# Side chains at the interface of a PRC-barrel minibinder

A tyrosine on a strand, with an arginine two positions away on either side, marks the site on our target, a PRC-barrel domain-containing protein from a Solirubrobacterales bacterium. Every structure and every effect on binding discussed here is a computed prediction, not a measurement.

Target: MPFVERIEAWRGQDVLDAGGEKIGRLEEVYYDPSTQQPVLLSVKSGILGRQLALVPAERATVSRNYVRVPYTGEQVGHSQGFRAEDELTGEQVAAVGAVFGLGWPVNGPLHSASLIERQLIEAEEARRRAEELELEAGRRHEQAHDARRRAAAASEEAQAAERERDQAQAEAEEARRRAEAANEQPSQD

Starting binder, 66 residues: MTLAEQMLAEAKREIAGLKTKKEMLKVLNRFVAKLQTDPKYAGFTLKEASNVVMAFEDAIEEKLRQ

Backbone model:
Amino acid sequence: MPFVERIEAWRGQDVLDAGGEKIGRLEEVYYDPSTQQPVLLSVKSGILGRQLALVPAERATVSRNYVRVPYTGEQVGHSQGFRAEDELTGEQVAAVGAVFGLGWPVNGPLHSASLIERQLIEAEEARRRAEELELEAGRRHEQAHDARRRAAAASEEAQAAERERDQAQAEAEEARRRAEAANEQPSQD
Amino acid sequence: MTLAEQMLAEAKREIAGLKTKKEMLKVLNRFVAKLQTDPKYAGFTLKEASNVVMAFEDAIEEKLRQ
Repeated sequence: MPFVERIEAWRGQDVLDAGGEKIGRLEEVYYDPSTQQPVLLSVKSGILGRQLALVPAERATVSRNYVRVPYTGEQVGHSQGFRAEDELTGEQVAAVGAVFGLGWPVNGPLHSASLIERQLIEAEEARRRAEELELEAGRRHEQAHDARRRAAAASEEAQAAERERDQAQAEAEEARRRAEAANEQPSQD
Repeated sequence: MTLAEQMLAEAKREIAGLKTKKEMLKVLNRFVAKLQTDPKYAGFTLKEASNVVMAFEDAIEEKLRQ
């Protein structure tokens, strides 16, 4: 998450009811993916803490060491029985709205802040991996370029050596012809 | 003044004559209830409402040091 100012930064902090009494600890925040606004908070209470209450995020406030919601512990108690999930369905959201007497336009699934954060981390890792692969491809491109230059130089050198051999062969044949001509005309001269 | 500034000023006036933290916290709870239920404040964002609460808590702490 690029921002520390979101409610999920208060995970683990006390959640206080309308009267200032602790009702549990903040477990998670659920966002509407279309508006990117927080819609529901999950609050963990009880000794084992395996079930969560869902409460509307609207009108919640945060302070340095707690979250405060405008509901009583009794109201929150009517919204228990949920599990930690990455998404809440529209049916689950509507059920919570009914408990709190809310008619709201949110009909689609909500996404947990944890899911959003994991997705952002995964996207950044994928970007970093792609960058690494692009750099490696660039290094291999330079290696191939250098190898082609060396091969071209070697080919030219071989061609030069072949020309030198052809020249020497021609010179040897010419000398052989002169020697044969000299044997047919004895020196006396 | 902004609505947030007006609310904070009103809250500070209400605690000015109080002597105990318990009394001041009762005022705080009432003002938070206003933020939560009064249509006048329905336009507050999370950040705006939270800033008012924190500022009021700071005012209570300052008052108690006197």

Each round alters the best design so far and is compared with it, and changes carry forward only where stated. In the questions, the changed residues are the binder's and the residues they touch are the target's.

## Round 1: L35I + Q36F + E57L

Q: In helix 2, L35 and Q36 hydrogen-bond to R59 through their backbones, and Q36 rests against P70. In helix 3, E57 hydrogen-bonds to S63 and Y66. Which way does predicted binding move?

A: Sharply downward, with no reliable pose. Two polar side chains become hydrophobic, which may be costly, but the three effects cannot be separated.

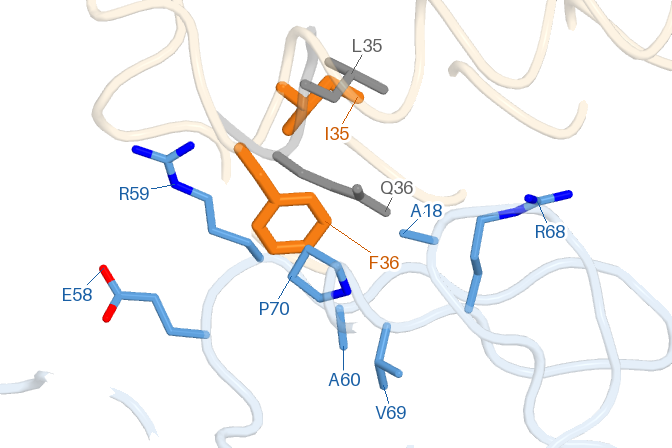
Q36F and L35I overlaid on the earlier pose near target R59, R68 and P70, with old side chains gray, new ones orange and target residues blue. Throughout, dashed lines are the polar contacts of just the one model drawn; only those that persist from model to model count as bonds in the text.

## Round 2: K47L

Q: K47, in helix 3, forms a salt bridge with E5. Does leucine favour or disfavour predicted binding?

A: It disfavours it. L47 lies against target V4, but the salt bridge goes, as does binder M54's contact with target V62. The new contact apparently does not repay the losses in this design.

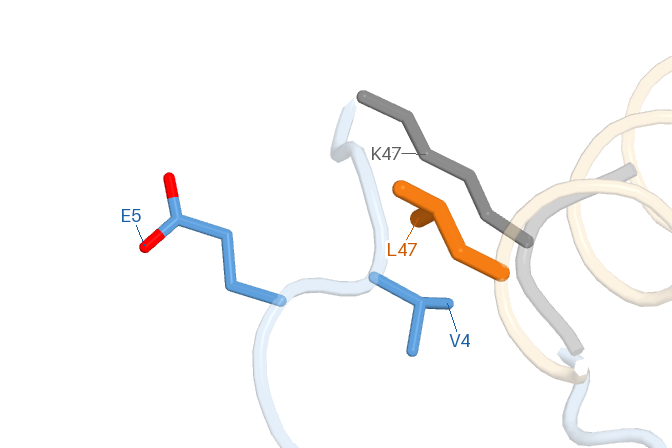
K47L beside target V4 and E5.

## Round 3: L28I + L46M + E57V

Q: L28, in helix 2, grazes R68. L46, in helix 3, sits against I7 and T61, and E57 bonds to S63 and Y66. Is better affinity predicted?

A: No, far poorer, and the binder cannot be placed with confidence. Valine cannot make glutamate's hydrogen bonds, though the other changes may also matter.

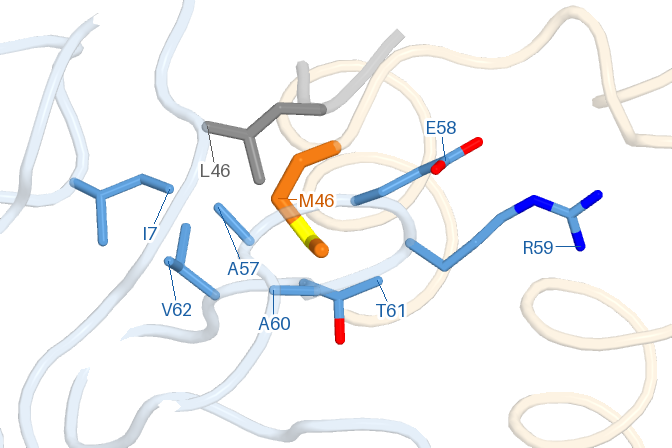
L46M overlaid on the earlier pose near target I7, T61 and V62.

## Round 4: V32I

Q: V32, in helix 2, leans on R68. Is isoleucine predicted to be an improvement?

A: Yes, and V32I carries forward. I32 touches the same target arginine, and its extra carbon probably fits more snugly against the nonpolar stem of that side chain.

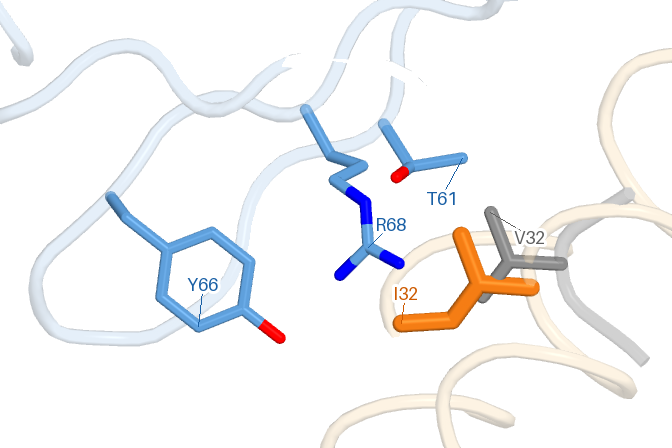
V32I with target T61, Y66 and R68.

## Round 5: Q36H + E57G + D58N

Q: Q36 now also hydrogen-bonds to the backbones of R59 and R68. In helix 3, E57 bonds to S63 and Y66, and D58 pairs with R64. In which direction does modelled binding go?

A: Far down, leaving no trustworthy pose. Three polar anchors change at once, and glycine may also loosen the helix.

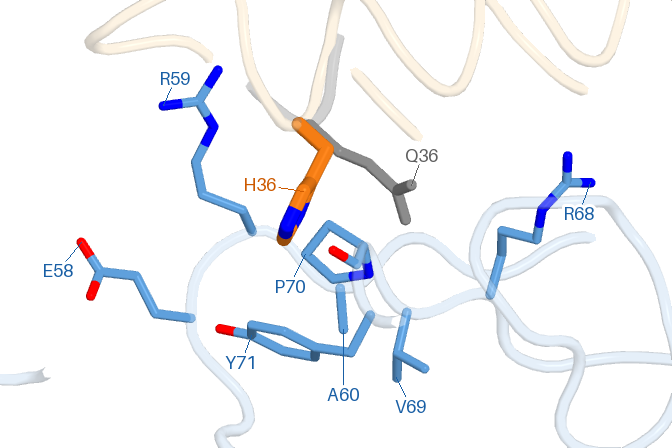
Q36H overlaid on the earlier pose near target R59, R68 and P70.

## Round 6: L46Y

Q: L46 sits against I7 and T61. Does tyrosine help or hinder computed binding?

A: It hinders it greatly, and no dependable pose emerges. The larger ring may be hard to accommodate with the binder's present neighbouring residues.

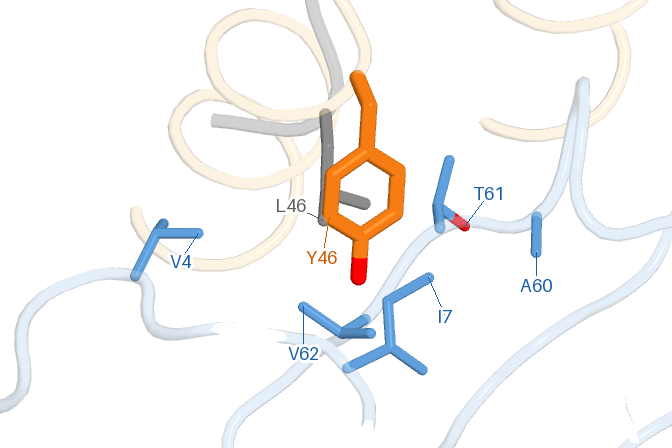
L46Y near target V4, I7, T61 and V62.

## Round 7: Q36E + A42V + N51R

Q: Q36 bonds to the backbones of R59 and R68, loop residue A42 brushes R59, and N51 in helix 3 has no lasting contact. Should we expect better affinity?

A: No, much poorer affinity is predicted, with an uncertain pose. Glutamate lacks glutamine's hydrogen-bond donor, one possible cause among three changes.

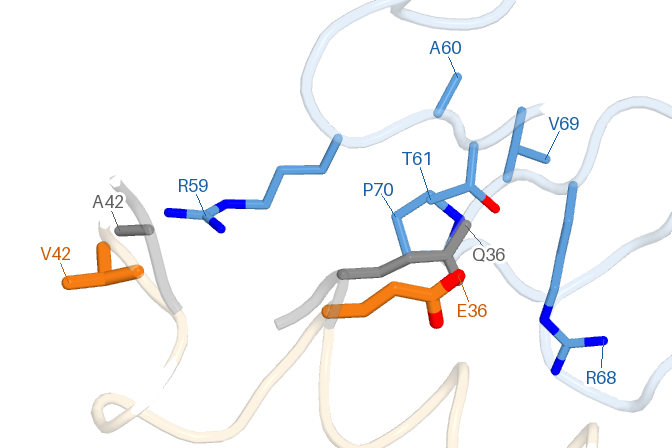
Q36E and A42V near target R59, R68 and P70.

## Round 8: D38Q + A42S + D58E

Q: In the loop, D38's backbone bonds to R59 and A42 brushes the same arginine. D58 forms a salt bridge with R64. Is this variant a predicted advance?

A: No, a large step backward, without a reliable pose. Position 58 keeps its charge, so its longer reach or the altered loop may be responsible.

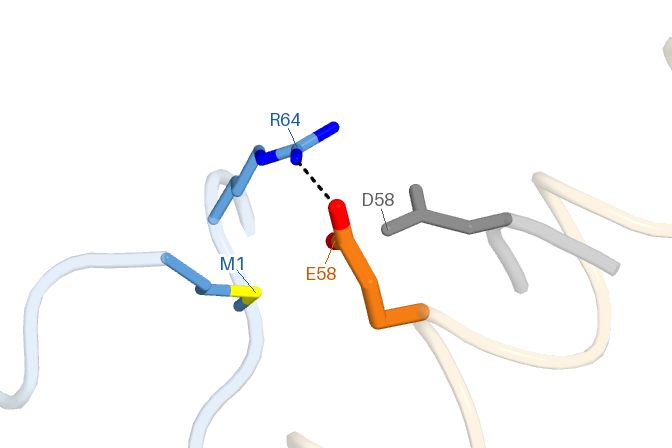
D58E with target M1 and R64.

## Round 9: D38S + E57V

Q: D38 bonds to R59 through its backbone, while E57 bonds to S63 and Y66. Does predicted binding rise or fall?

A: It falls steeply, and the pose is unresolved. Every variant stripping position 57 of its acid has fared this way, which suggests a need for its hydrogen bonds, although other changes always came along.

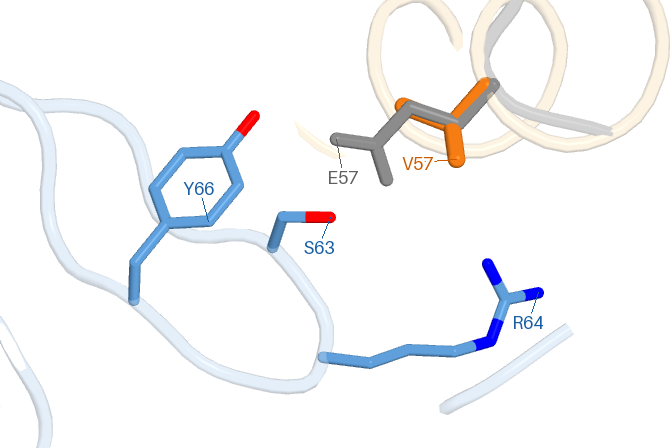
E57V overlaid on the earlier pose near target S63, R64 and Y66.

## Round 10: L28R + K47P + E57D

Q: L28 has no steady partner. K47 now rests on V4 without its salt bridge, and E57 bonds to S63 and Y66. Does the model favour or disfavour this trio?

A: It favours it, and all three carry forward. R28 hydrogen-bonds to target Y66 and lies against it, D57 keeps both hydrogen bonds and touches that ring, and P47 stays on target V4. The binder loop's backbone now meets target R59 through Y41, A42 and F44 instead of D38.

Proline often suits the first turn of a helix and may help position the loop, but no change can take sole credit. The salt bridge to target E5 appears dispensable.

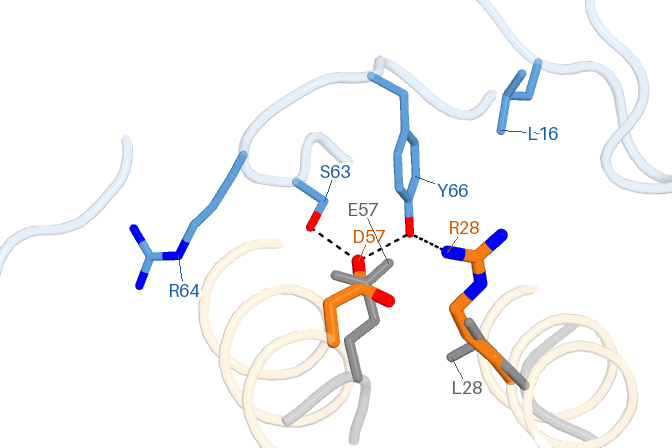
E57D and L28R with target S63, R64 and Y66.

## Round 11: M54Q

Q: M54, in helix 3, nestles against V4, W10, V62 and S63. Does glutamine give higher predicted affinity?

A: No, far lower, with no convincing pose. Glutamine is similar in length but polar, so this largely hydrophobic patch probably prefers methionine's nonpolar tip.

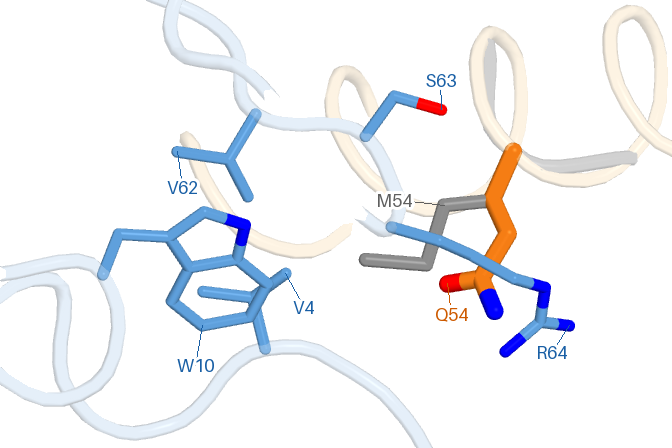
M54Q overlaid on the earlier pose near target V4, W10, V62 and S63.

## Round 12: R28S + L46Y

Q: R28 bonds to Y66 and lies against it, while L46 touches I7 and A60. Is the pair predicted to improve on the best design so far?

A: Yes, and both carry forward. S28 has no steady contact, but Y46 spreads over target V4, I7, T61 and V62 and hydrogen-bonds to the backbone of target E5. Binder E48 and N51 now reach target M1 and P2, while binder M54 leaves target W10.

Tyrosine's broad ring and hydroxyl plausibly drive the gain, though R28S comes with it. The same L46Y fared badly in round 6, so its value seems to depend on the differences at binder positions 28, 47 and 57.

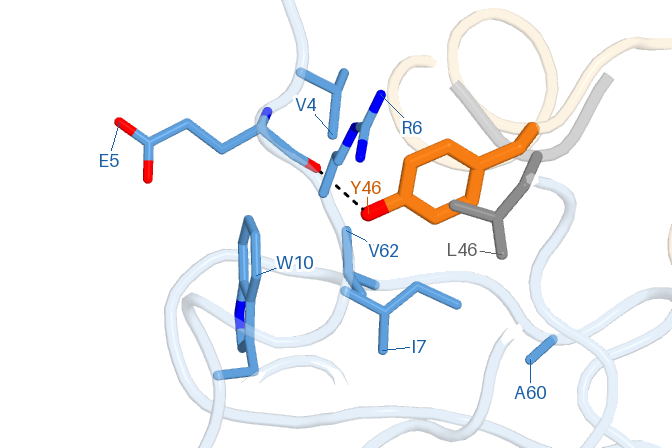
L46Y with target V4, E5, I7 and V62.

## Round 13: N29R + N51S + M54N

Q: N29, in helix 2, hydrogen-bonds to R68 and the backbone of G19. N51 bonds to the backbone of P2, and M54 covers V62, S63 and R64. Where does computed binding head?

A: Steeply downward, with no credible pose. Position 54 again turns polar, and R29 could repel target R68. Either might contribute, as might shortening N51.

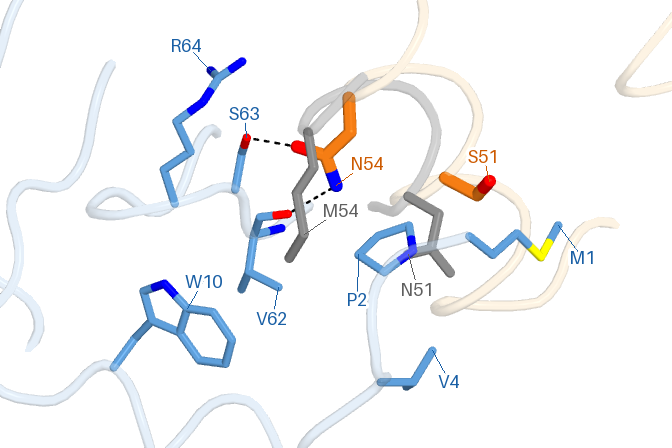
M54N and N51S near target P2, V62, S63 and R64.

## Round 14: T45M + P47L

Q: Loop residue T45 has no regular partner, and P47 rests on V4. Is the pair favourable for predicted binding?

A: No, strongly unfavourable. M45 finds no partner, and L47 still touches target V4. Farther away, binder N29 and Q36 lose hydrogen bonds to the backbones of target G19 and R59. Altering the start of helix 3 may shift the whole binder.

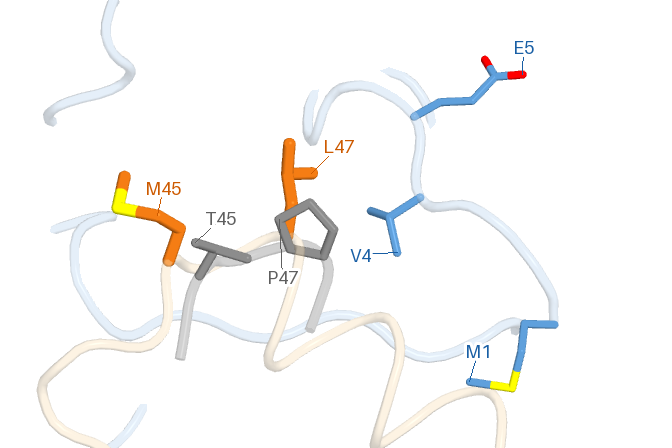
P47L and T45M with target M1, V4 and E5.

## Round 15: F44Y + Y46H + E48R

Q: Loop residue F44 skims R59. Y46 covers V4, I7, T61 and V62 and bonds to the backbone of E5, while E48 in helix 3 touches M1. Does modelled affinity increase?

A: No, it drops greatly. Y44 still skims target R59, and R48 loses target M1. H46 keeps the hydrogen bond but, of the four residues covered, retains only target I7. That bond alone is probably insufficient, though the other changes cloud the comparison.

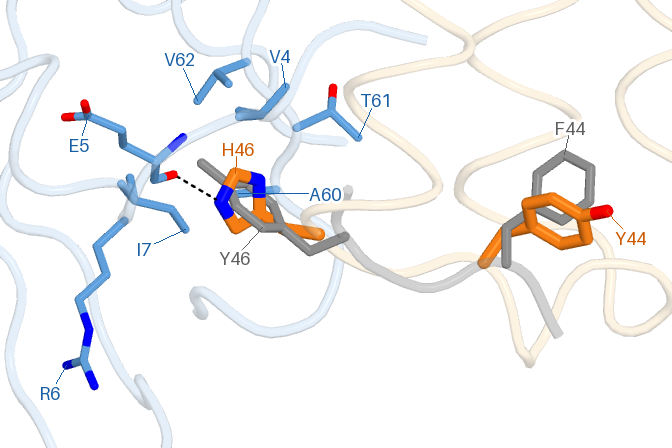
Y46H and F44Y with target V4, E5, I7 and V62.

## Round 16: Y46L + D57E

Q: Y46 covers its hydrophobic patch and bonds to the backbone of E5. D57 bonds to S63 and Y66. Is restoring both starting residues a predicted improvement?

A: No, a major setback. L46 touches target V4, I7 and T61 but loses V62 and the hydrogen bond, and binder contacts with target M1 and P2 weaken. E57 keeps its bonds and even gains a salt bridge to target R64. This points toward tyrosine's importance without isolating it.

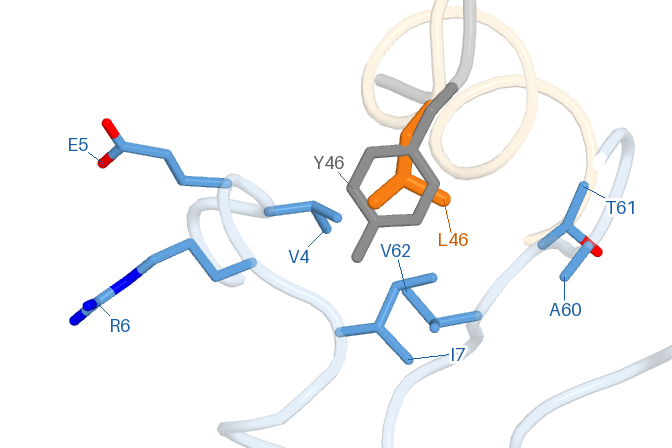
Y46L with target V4, E5, I7, T61 and V62.

## Round 17: N29T + S50A

Q: N29 bonds to G19 and R68. S50, in helix 3, sits against V4 and V62 and hydrogen-bonds to the latter's backbone. Which way does expected binding shift?

A: Far downward, with no secure pose. Alanine has no hydroxyl and threonine lacks asparagine's reach, so both anchors may be compromised.

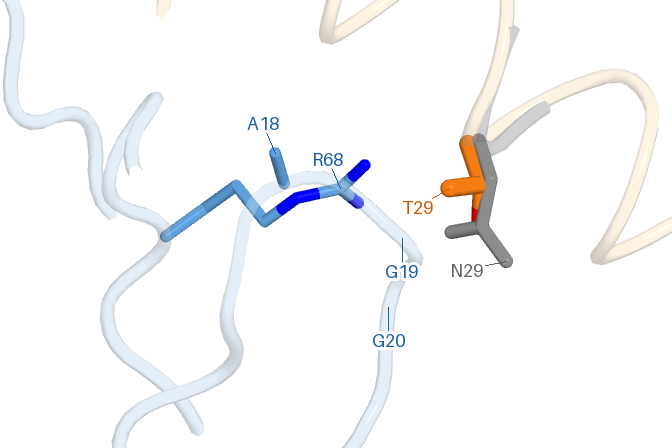
N29T overlaid on the earlier pose near target G19 and R68.

## Round 18: S50M

Q: S50 touches V4 and V62 and bonds to the backbone of V62. Does methionine favour predicted binding?

A: It strongly disfavours it, and the pose becomes unreliable. Despite the hydrophobic neighbours, this spot probably needs a small hydrogen-bonding group, which would also fit the result with S50A.

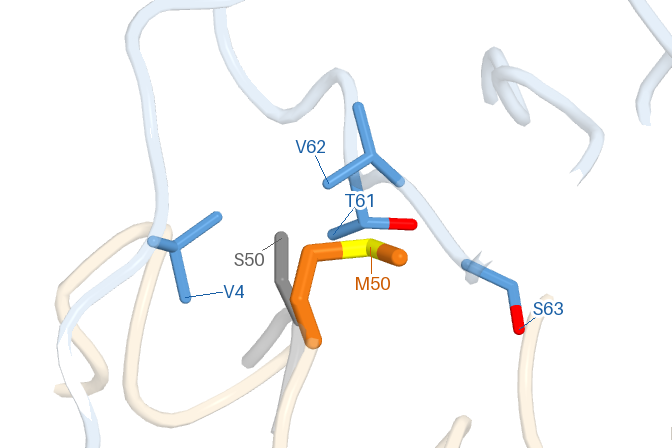
S50M overlaid on the earlier pose near target V4, T61, V62 and S63.

## What this target wants from a binder

The best design overall comes from round 12 and differs from the start by L28S + V32I + L46Y + K47P + E57D. It is predicted to bind far better than the starting design, with a confidently modelled interface.

Final binder: MTLAEQMLAEAKREIAGLKTKKEMLKVSNRFIAKLQTDPKYAGFTYPEASNVVMAFDDAIEEKLRQ

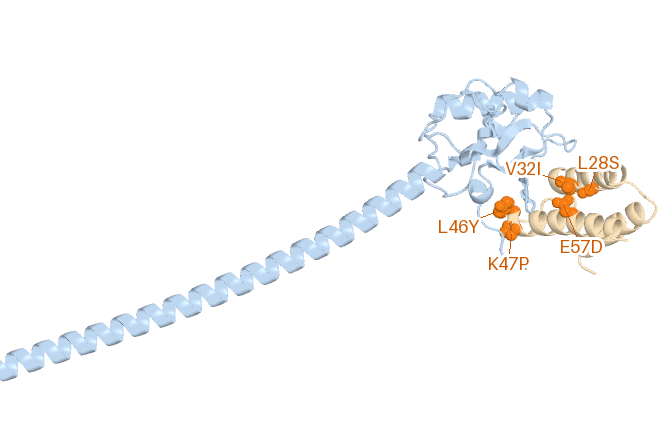
The final complex, with the target pale blue, the binder pale orange and side chains that differ from the start as orange spheres.

On binder helix 2, the predictions favour I32 against target R68, flanked by the amides N29 and Q36, which hydrogen-bond to the target's backbone. The following loop holds target R59 through its own backbone.

On binder helix 3, they favour Y46 over target V4, I7, T61 and V62, at least alongside S28, P47 and D57. They also favour a small hydroxyl at 50 for the backbone of target V62, nonpolar methionine at 54, and aspartates at 57 for target S63 and Y66 and at 58 for target R64.

The predictions argue against bulk at binder position 50, a polar residue at 54 and leucine at 47. Less certainly, because those changes came in groups, they argue against replacing the amides at 29 and 36 or removing the acid at 57.